# Varying a minibinder against 5-hydroxyisourate hydrolase

Our target was bacterial 5-hydroxyisourate hydrolase.

Target sequence: MSKSPLTTHILDLGSGRPAADVCIVLERQSESGWEQIASAKTNQDGRVTDGFAGTFSAGVYRLTFDTEGYFRAQGKECFYPSVSISFRIDDPAAHYHVPLLLNQWGYSTYRGS

Starting binder: SRAQRIVRRNFKLVYDDLREYGGGDVVDAPPDATEEQRMFALLYVLMRRYIKQLRGNGQISKREFKEALALLDELMREYQ

Backbone model:
């Protein structure tokens, strides 16, 4: 019954396919910097749907995507060794979708629900 | 062309994600826009940004850029 409050989806726009097996670290902002609270790997659909299941409080969070590892596994280089996207959770009961639209030389994100 | 095939494939990929998760709080749509219209507004922004990245990174020519934008307009009409 519990829904993951945070999901992501990585779309490899260079290949036109979801990005499977991408390592992702989730962090929460603390007074000393950033504290890792979870890690996950995208599935064959390029998604993390339940790997960030846990109790969230209001705060600032950061997803860091291992984009270099993903492209190097394909024999490619990525301009971004990693991509970090920070975002705010104000209502911990809400659902947040933070996707990554990615290629070797650029990326975009947006907030889904 | 290869550029057009990639744009068409990526359009579908982004469209499917938006259909599942919606566009959330997109504020660039008209005030009376339906949720579906807001989703398509976001889809257009994301795809246009992607096509601009391809051009800015030298991955497509100026001619291919214009063709990709024209294809984007066609896809927007087709899906709506």
């Amino acid at each position: 019954m519990s829904k993951s409050p945070l999901t992501t989806h990585i779309l490899d726009l260079g290949s036109g396919r979801p990005a499977a097996d991408v390592c992702i670290v989730l962090e929460r902002q603390s007074e000393s910097g950033w504290e890792q609270i979870a890690s996950a790997k995208t599935n064959q659909d390029g998604r993390v749907t339940d790997g960030f299941a846990g109790t969230f409080s209001a705060g600032v969070y950061r997803l860091t995507f291992d984009t270099e590892g993903y492209f190097r596994a394909q024999g490619k280089e990525c301009f971004y060794p990693s991509v970090s996207i920070s975002f705010r959770i104000d209502d911990p009961a809400a659902h947040y979708h933070v996707p990554l639209l990615l290629n070797q030389w650029g990326y975009s994100t947006y907030r889904g629900s | 062309s290869r550029a057009q095939r990639i744009v068409r494939r990526n359009f579908k990929l982004v469209y499917d994600d938006l259909r599942e998760y919606g566009g959330g709080d997109v504020v660039d749509a008209p005030p009376d826009a339906t949720e579906e219209q807001r989703m398509f507004a976001l889809l257009y922004v994301l795809m246009r940004r992607y096509i601009k990245q391809l051009r800015g990174n030298g991955q497509i020519s100026k001619r291919e850029f214009k063709e990709a934008l024209a294809l984007l307009d066609e896809l927007m009409r087709e899906y709506q």

Every structure and binding outcome here came from computation, not from experiment.

## 1. Val14Ser

Let's begin in the binder's first helix with Val14Ser. The valine only grazed the target's Leu11, Leu13 and Leu101. Predicted affinity decreased sharply, and the variant could not be placed on the target with confidence. Light as those contacts were, a polar hydroxyl was probably a poor match for a patch of leucines. We stayed with the starting design.

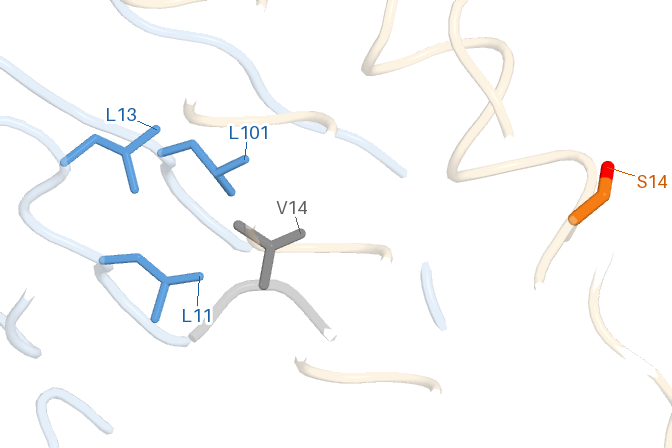
Val14Ser laid onto the earlier design's pose, with the old side chain in gray, the new one in orange, and target Leu11, Leu13 and Leu101 in blue. In every panel, a dashed line is a polar contact in that particular model; the description keeps to bonds found in a majority of the models.

## 2. Arg9Met

In the same helix, Arg9Met replaced an arginine that hydrogen-bonded to the backbone of target Ser15, rested against Gly16 and sat near the like charge of Arg17. Predicted affinity was essentially unchanged. Methionine kept only the contact with target Gly16, so losing the hydrogen bond may have offset any relief from repulsion. We kept the arginine.

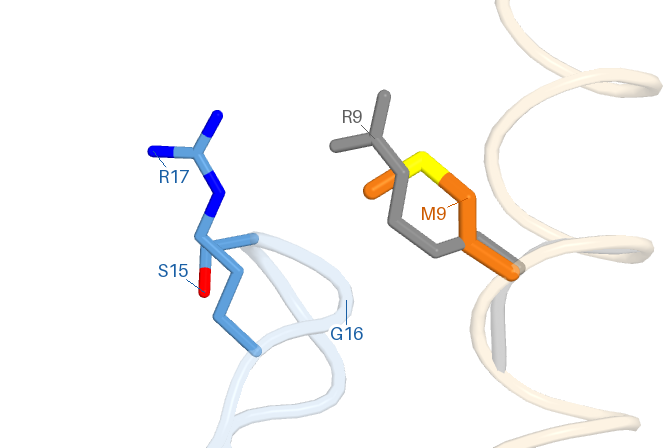
Arg9Met beside target Ser15, Gly16 and Arg17.

## 3. Leu18Tyr

Next came Leu18Tyr, at a first-helix leucine that leaned on target Tyr110. The mutation was predicted to destabilize the complex and was set aside. No reliable binding arrangement emerged, so we can only infer that the larger, more polar ring fitted this spot less well.

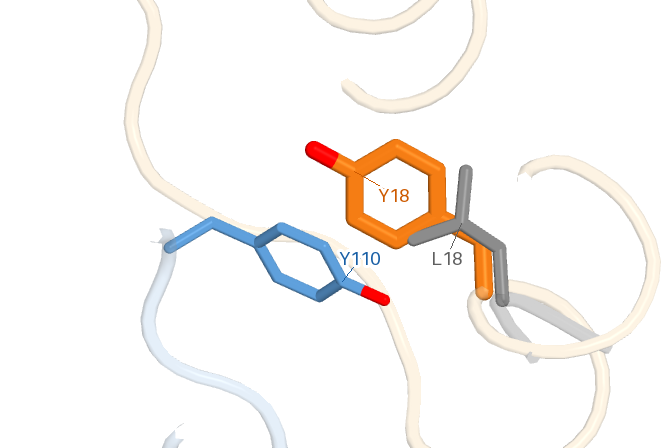
Leu18Tyr next to target Tyr110.

## 4. Asn10Tyr

Binder Asn10, also in the first helix, touched target Leu13 and hydrogen-bonded to its backbone. With Asn10Tyr, predicted affinity was lower than for the starting design, which remained the best design so far. The variant's position on the target was uncertain, but a plausible reading is that a bulky ring lacked room so close to the target's main chain.

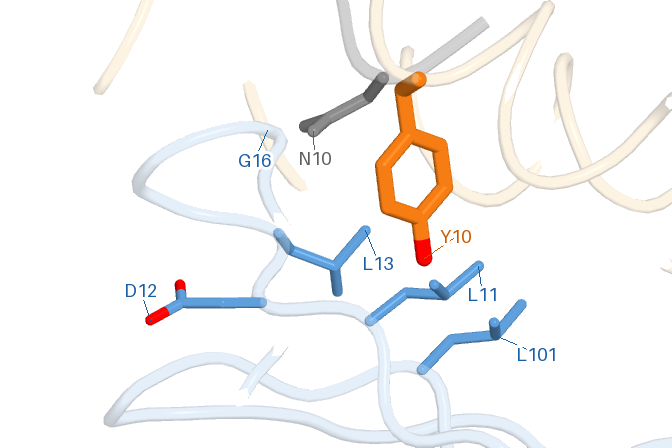
Asn10Tyr among target Leu11, Asp12, Leu13, Gly16 and Leu101.

## 5. Val26Asn

Val26Asn took us into the loop after the binder's first helix, where the valine had no lasting contact with the target. Predicted affinity increased greatly. The asparagine formed a hydrogen bond to the backbone of target Arg111, probably giving the loop an anchor that a hydrocarbon side chain could not supply. This became the best design so far.

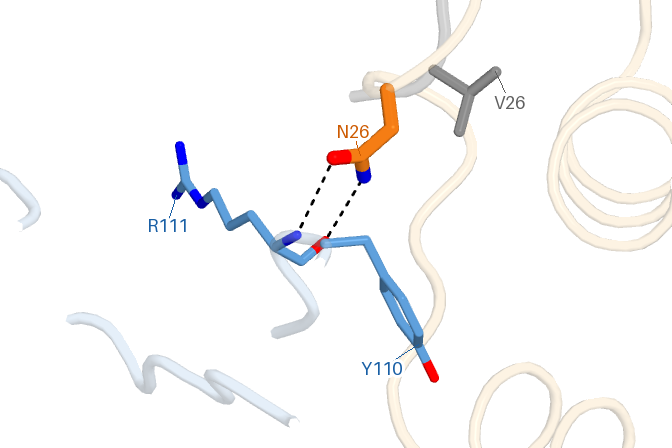
Val26Asn with target Tyr110 and Arg111.

## 6. Asp17Glu and Asn26Gln

This trial lengthened two binder side chains by one carbon each, through Asp17Glu and Asn26Gln. Asp17, in the first helix, had hydrogen-bonded to target His9, His97 and Tyr110, while the loop asparagine held the backbone of target Arg111. Together, the mutations were predicted to diminish binding, and we did not keep them.

Glutamate retained the bonds to the histidines and lay against target His9 and Leu11, but lost the bond to Tyr110. Glutamine kept the backbone bond and touched target Tyr110 and Arg111. The extra length may have strained the geometry, though we cannot assign the loss to either mutation.

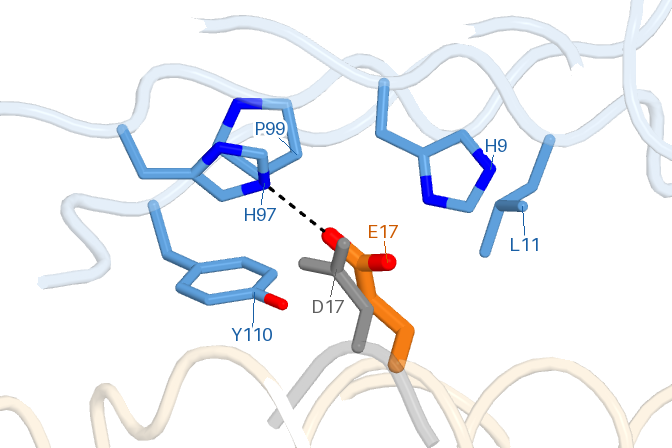
Asp17Glu amid target His9, Leu11, His97, Pro99 and Tyr110.

## 7. Asn10Val and Leu13Val

Asn10Val and Leu13Val put two valines into the first helix. The asparagine had bonded to the backbone of target Leu13, while the binder's own Leu13 had spread across target Leu11, Gly16, Arg17 and Pro18. Predicted affinity was far lower, and the pair was dropped.

Binder Val10 touched target Leu13 without a hydrogen bond, and binder Val13 reached only target Leu11. Reduced coverage could explain the loss, as could valine's modest helix propensity, but the trial did not separate the two mutations.

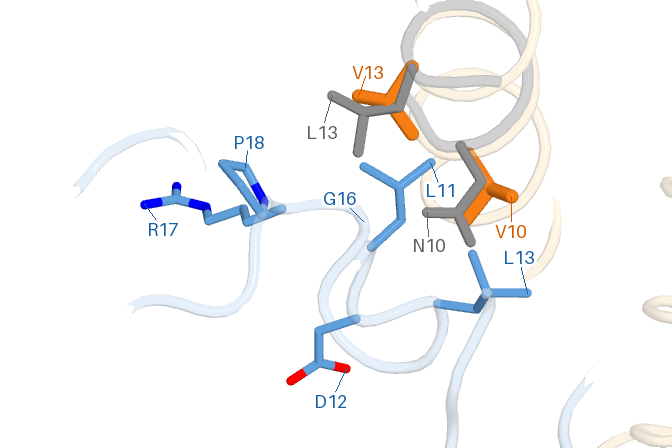
Asn10Val and Leu13Val facing target Leu11, Asp12, Leu13, Gly16, Arg17 and Pro18.

## 8. Leu18Tyr

Here we returned to Leu18Tyr, now in the binder carrying Asn26. As before, the leucine lay against target Tyr110. The mutation was predicted to destabilize the complex severely, so leucine stayed. Tyrosine still met target Tyr110, and binder Asn57 even gained a contact with target Trp105. The contacts therefore did not explain the loss, although tyrosine had now fared poorly in two backgrounds.

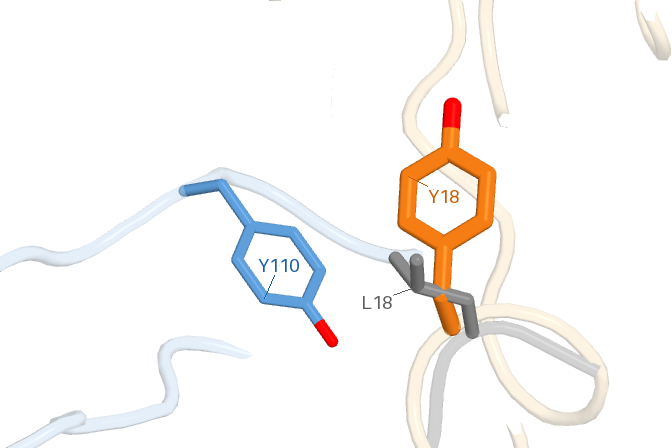
Leu18Tyr alongside target Tyr110.

## 9. Val14Ala and Tyr21Arg

Now consider Val14Ala with Tyr21Arg, both in the first helix. The valine had rested on target Leu101. The tyrosine had hydrogen-bonded to target Arg47, lain against His95 and His97, and made a main-chain bond with Ser113. Predicted affinity decreased steeply, and neither mutation was carried forward.

There was no trustworthy model of this complex to inspect. Alanine may have left a hydrophobic gap, and arginine may have been repelled by target Arg47. Either or both could have been responsible.

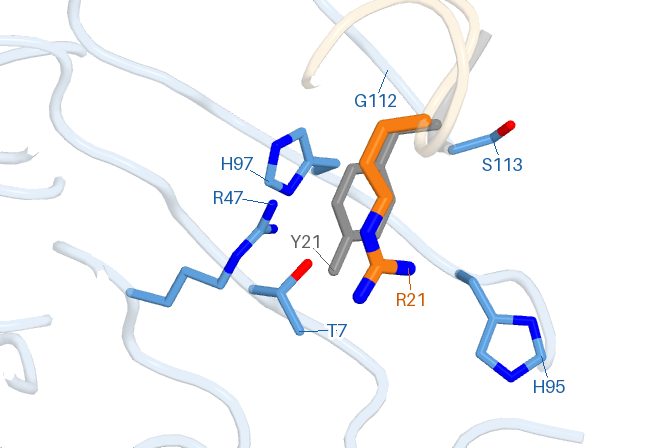
Tyr21Arg near target Thr7, Arg47, His95, His97, Gly112 and Ser113.

## 10. Arg49Asn

Over in the binder's second helix, Arg49Asn replaced a residue that hydrogen-bonded to target Ser108. Predicted affinity held about level, and we retained the arginine. The shorter asparagine made no persistent contact with the target, which suggested that the original bond contributed little.

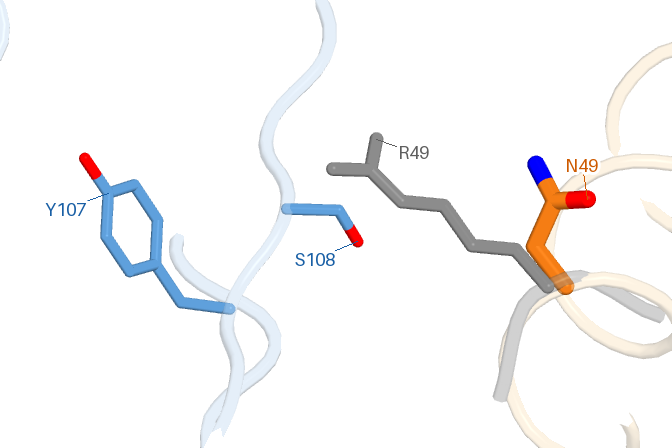
Arg49Asn opposite target Tyr107 and Ser108.

## 11. Tyr50Phe

Its neighbor, binder Tyr50, touched target Leu13 and hydrogen-bonded to that residue's backbone. Tyr50Phe, which removed just the hydroxyl, was predicted neither to boost nor to diminish binding appreciably. The ring still met target Leu13, so the hydrogen bond appeared dispensable. The best design so far stayed as it was.

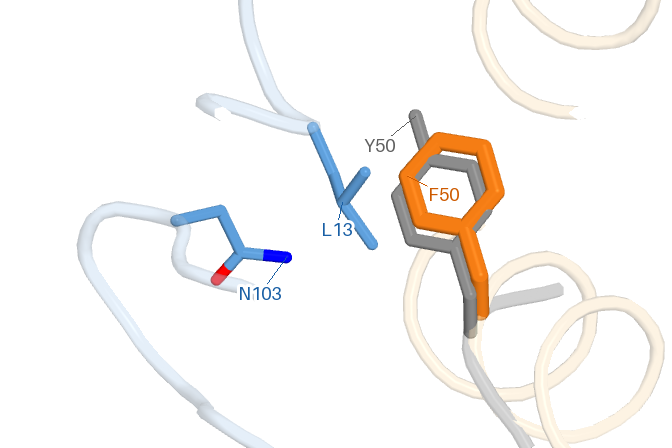
Tyr50Phe with target Leu13 and Asn103.

## 12. Asn10Ala

Back in the first helix, Asn10Ala trimmed the side chain that had touched target Leu13 and bonded to its backbone. This mutation was predicted to stabilize the complex, and it joined Asn26 in the best design so far.

Alanine gave up the hydrogen bond but stayed against target Leu13. Elsewhere, binder Asp17 gained a contact with target Leu11 and a backbone hydrogen bond to target Tyr110, while binder Tyr50 bonded to the backbone of target Gly14. A small, helix-favoring residue probably let the binder settle more snugly, which would also fit the poor showing of tyrosine here.

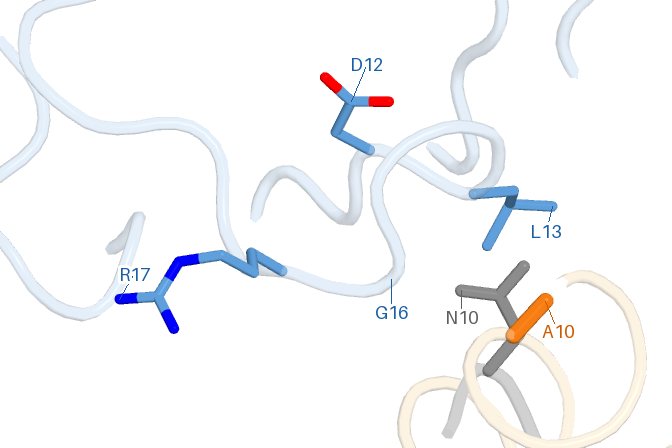
Asn10Ala beside target Asp12, Leu13, Gly16 and Arg17.

## 13. Asp17Glu and Asn57Ala

This trial paired Asp17Glu with Asn57Ala. The aspartate had hydrogen-bonded to target His9, His97 and Tyr110 and touched Leu11. The asparagine, in the second helix, had rested against target Trp105. Predicted affinity was higher, and both mutations entered the best design so far.

Glutamate again bonded to the histidines and touched target His9 and Leu11, giving up the bonds to Tyr110. Alanine stayed on target Trp105, joined now by binder Leu54. Binder Asn26 gained contact with target Tyr110, and binder Tyr21 added a backbone bond to target Ser113 while leaving His95. Perhaps alanine let the tryptophan meet a more hydrophobic surface. But recall that Asp17Glu was also part of a losing pair, and neither mutation was tested alone.

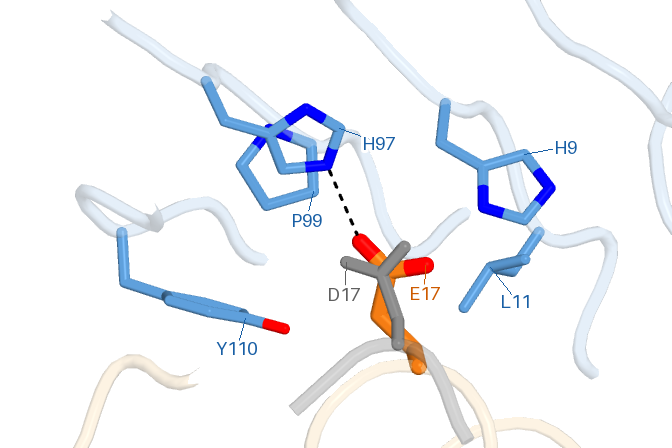
Asp17Glu surrounded by target His9, Leu11, His97, Pro99 and Tyr110.

## 14. Gln59Val and Met76Ile

Gln59Val changed a binder loop residue lying against target Trp105, and Met76Ile changed a third-helix residue with no regular target contact. Predicted affinity barely moved, and the pair was not adopted. Valine still touched the tryptophan, and isoleucine stayed out of the interface. The backbone of target Gly14 traded its bond with binder Tyr50 for one with binder Arg9, and binder Tyr21 lost its added bond to target Ser113. The tryptophan contact apparently did not require glutamine.

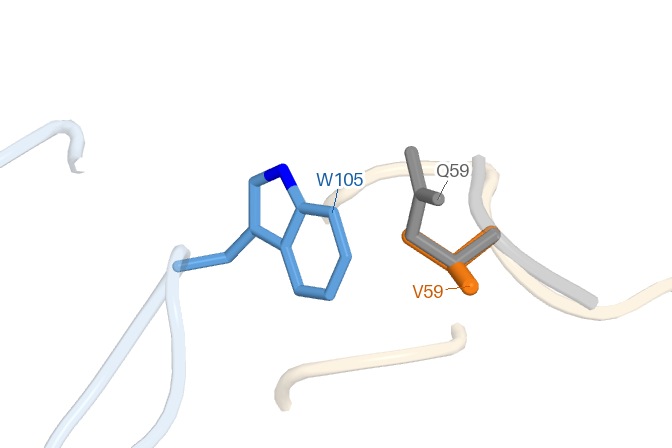
Gln59Val next to target Trp105.

## 15. Tyr50Ser

What about removing the whole ring at binder position 50? Before Tyr50Ser, the tyrosine bonded to the backbones of target Leu13 and Gly14 and touched Leu13 and Asn103. Predicted affinity was about the same, so tyrosine remained.

Serine kept only the contact with target Leu13, and binder Tyr21 again lost its added bond. Meanwhile, binder Ile6 and Arg9 picked up contacts around target Ser15 and Gly16. Either these compensated, or the ring had contributed little.

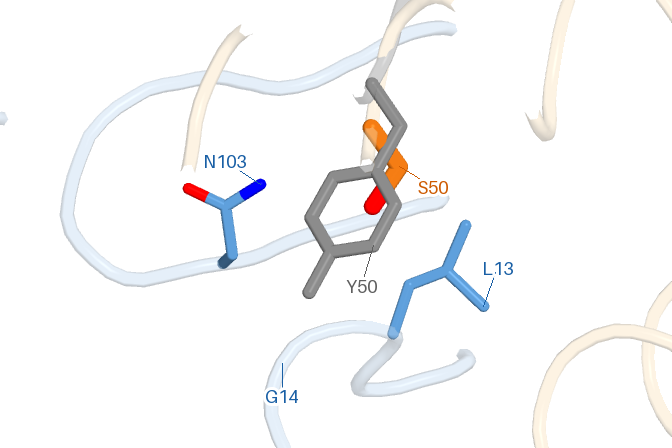
Tyr50Ser near target Leu13, Gly14 and Asn103.

## 16. Tyr21Asn and Asn26Gln

Tyr21Asn and Asn26Gln were made together. The tyrosine had engaged target Arg47, His97 and Ser113, while the loop asparagine had touched target Tyr110 and bonded to the Arg111 backbone. The pair left predicted affinity much as it was and was not kept.

Binder Asn21 preserved the contact with target His97 and the main-chain bond with Ser113, but lost the bond to Arg47. Binder Gln26 touched target Arg111 without a hydrogen bond. The contacts did not explain why these losses cost so little, which cautions us against crediting the earlier loop gain entirely to its hydrogen bond.

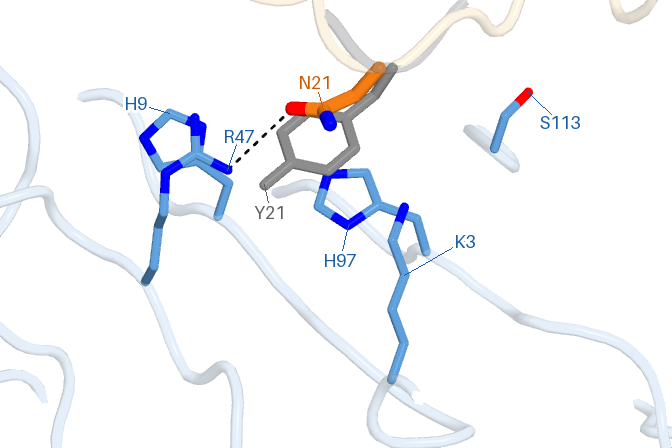
Tyr21Asn with target Lys3, His9, Arg47, His97 and Ser113.

## 17. Gln53Val

In the second helix, Gln53Val replaced a glutamine that hydrogen-bonded to target Asn103 and the Tyr107 backbone and rested on Gly106. The complex was predicted to be about equally stable, and we kept the glutamine. Valine contacted target Trp105 instead, so hydrophobic contact may have made up for the lost polar bonds.

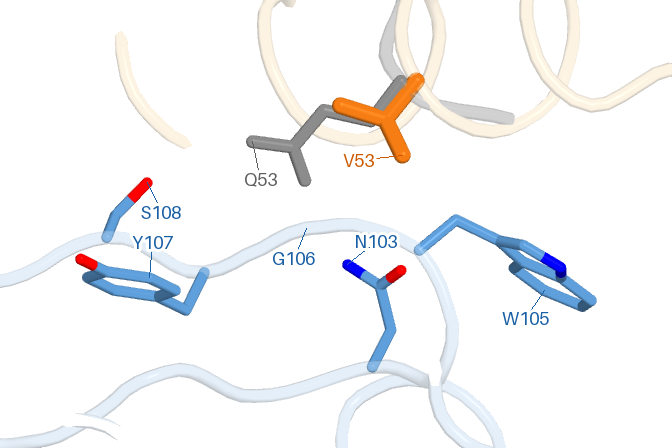
Gln53Val among target Asn103, Trp105, Gly106, Tyr107 and Ser108.

## What this target wants from a binder

The best design overall came from trial 13. It carried Asn10Ala, Asp17Glu, Val26Asn and Asn57Ala, and its predicted affinity was far higher than that of the start.

Final binder: SRAQRIVRRAFKLVYDELREYGGGDNVDAPPDATEEQRMFALLYVLMRRYIKQLRGAGQISKREFKEALALLDELMREYQ

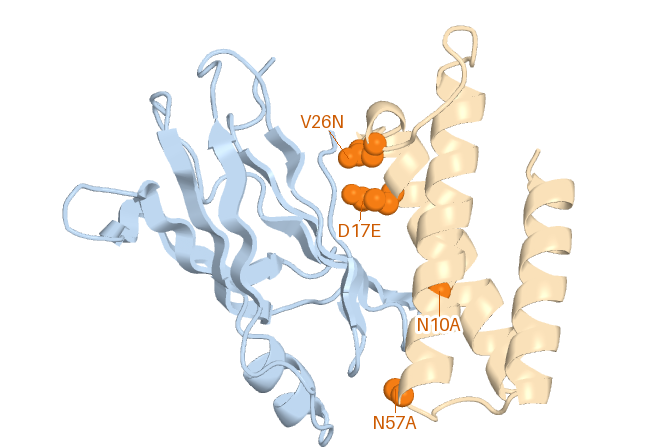
The whole final complex, with the target in pale blue, the binder in pale orange and the side chains that differ from the start as orange spheres.

So what should we take away? The predictions favored a closely fitting, hydrophobic face on the binder's first helix. That meant a small alanine at position 10 against target Leu13, valine at 14 against target Leu13 and Leu101, and leucine at 18 against target Tyr110. Leucine at binder position 13 also seemed useful, though it was changed only in a pair.

Beside that face, the favored design had an acidic residue at 17 bonding to target His9 and His97, and binder Glu20, which was never varied, formed a salt bridge with target Arg47. At loop position 26, near the target's Arg111 backbone, the predictions strongly preferred asparagine to valine.

In the second helix, binder Leu42 and Leu46, also untested, lay against target Tyr110, while binder Leu54 and Ala57 offered a nonpolar surface to target Trp105. Binder positions 9, 49, 50, 53 and 59 tolerated the mutations tried, even when hydrogen bonds disappeared.

The predictions argued against tyrosine at binder position 10 or 18 and serine at 14. They also disfavored valines at 10 and 13 together, and alanine at 14 combined with arginine at 21. On this target, they generally rewarded the size and fit of first-helix side chains more consistently than the presence of any particular hydrogen bond.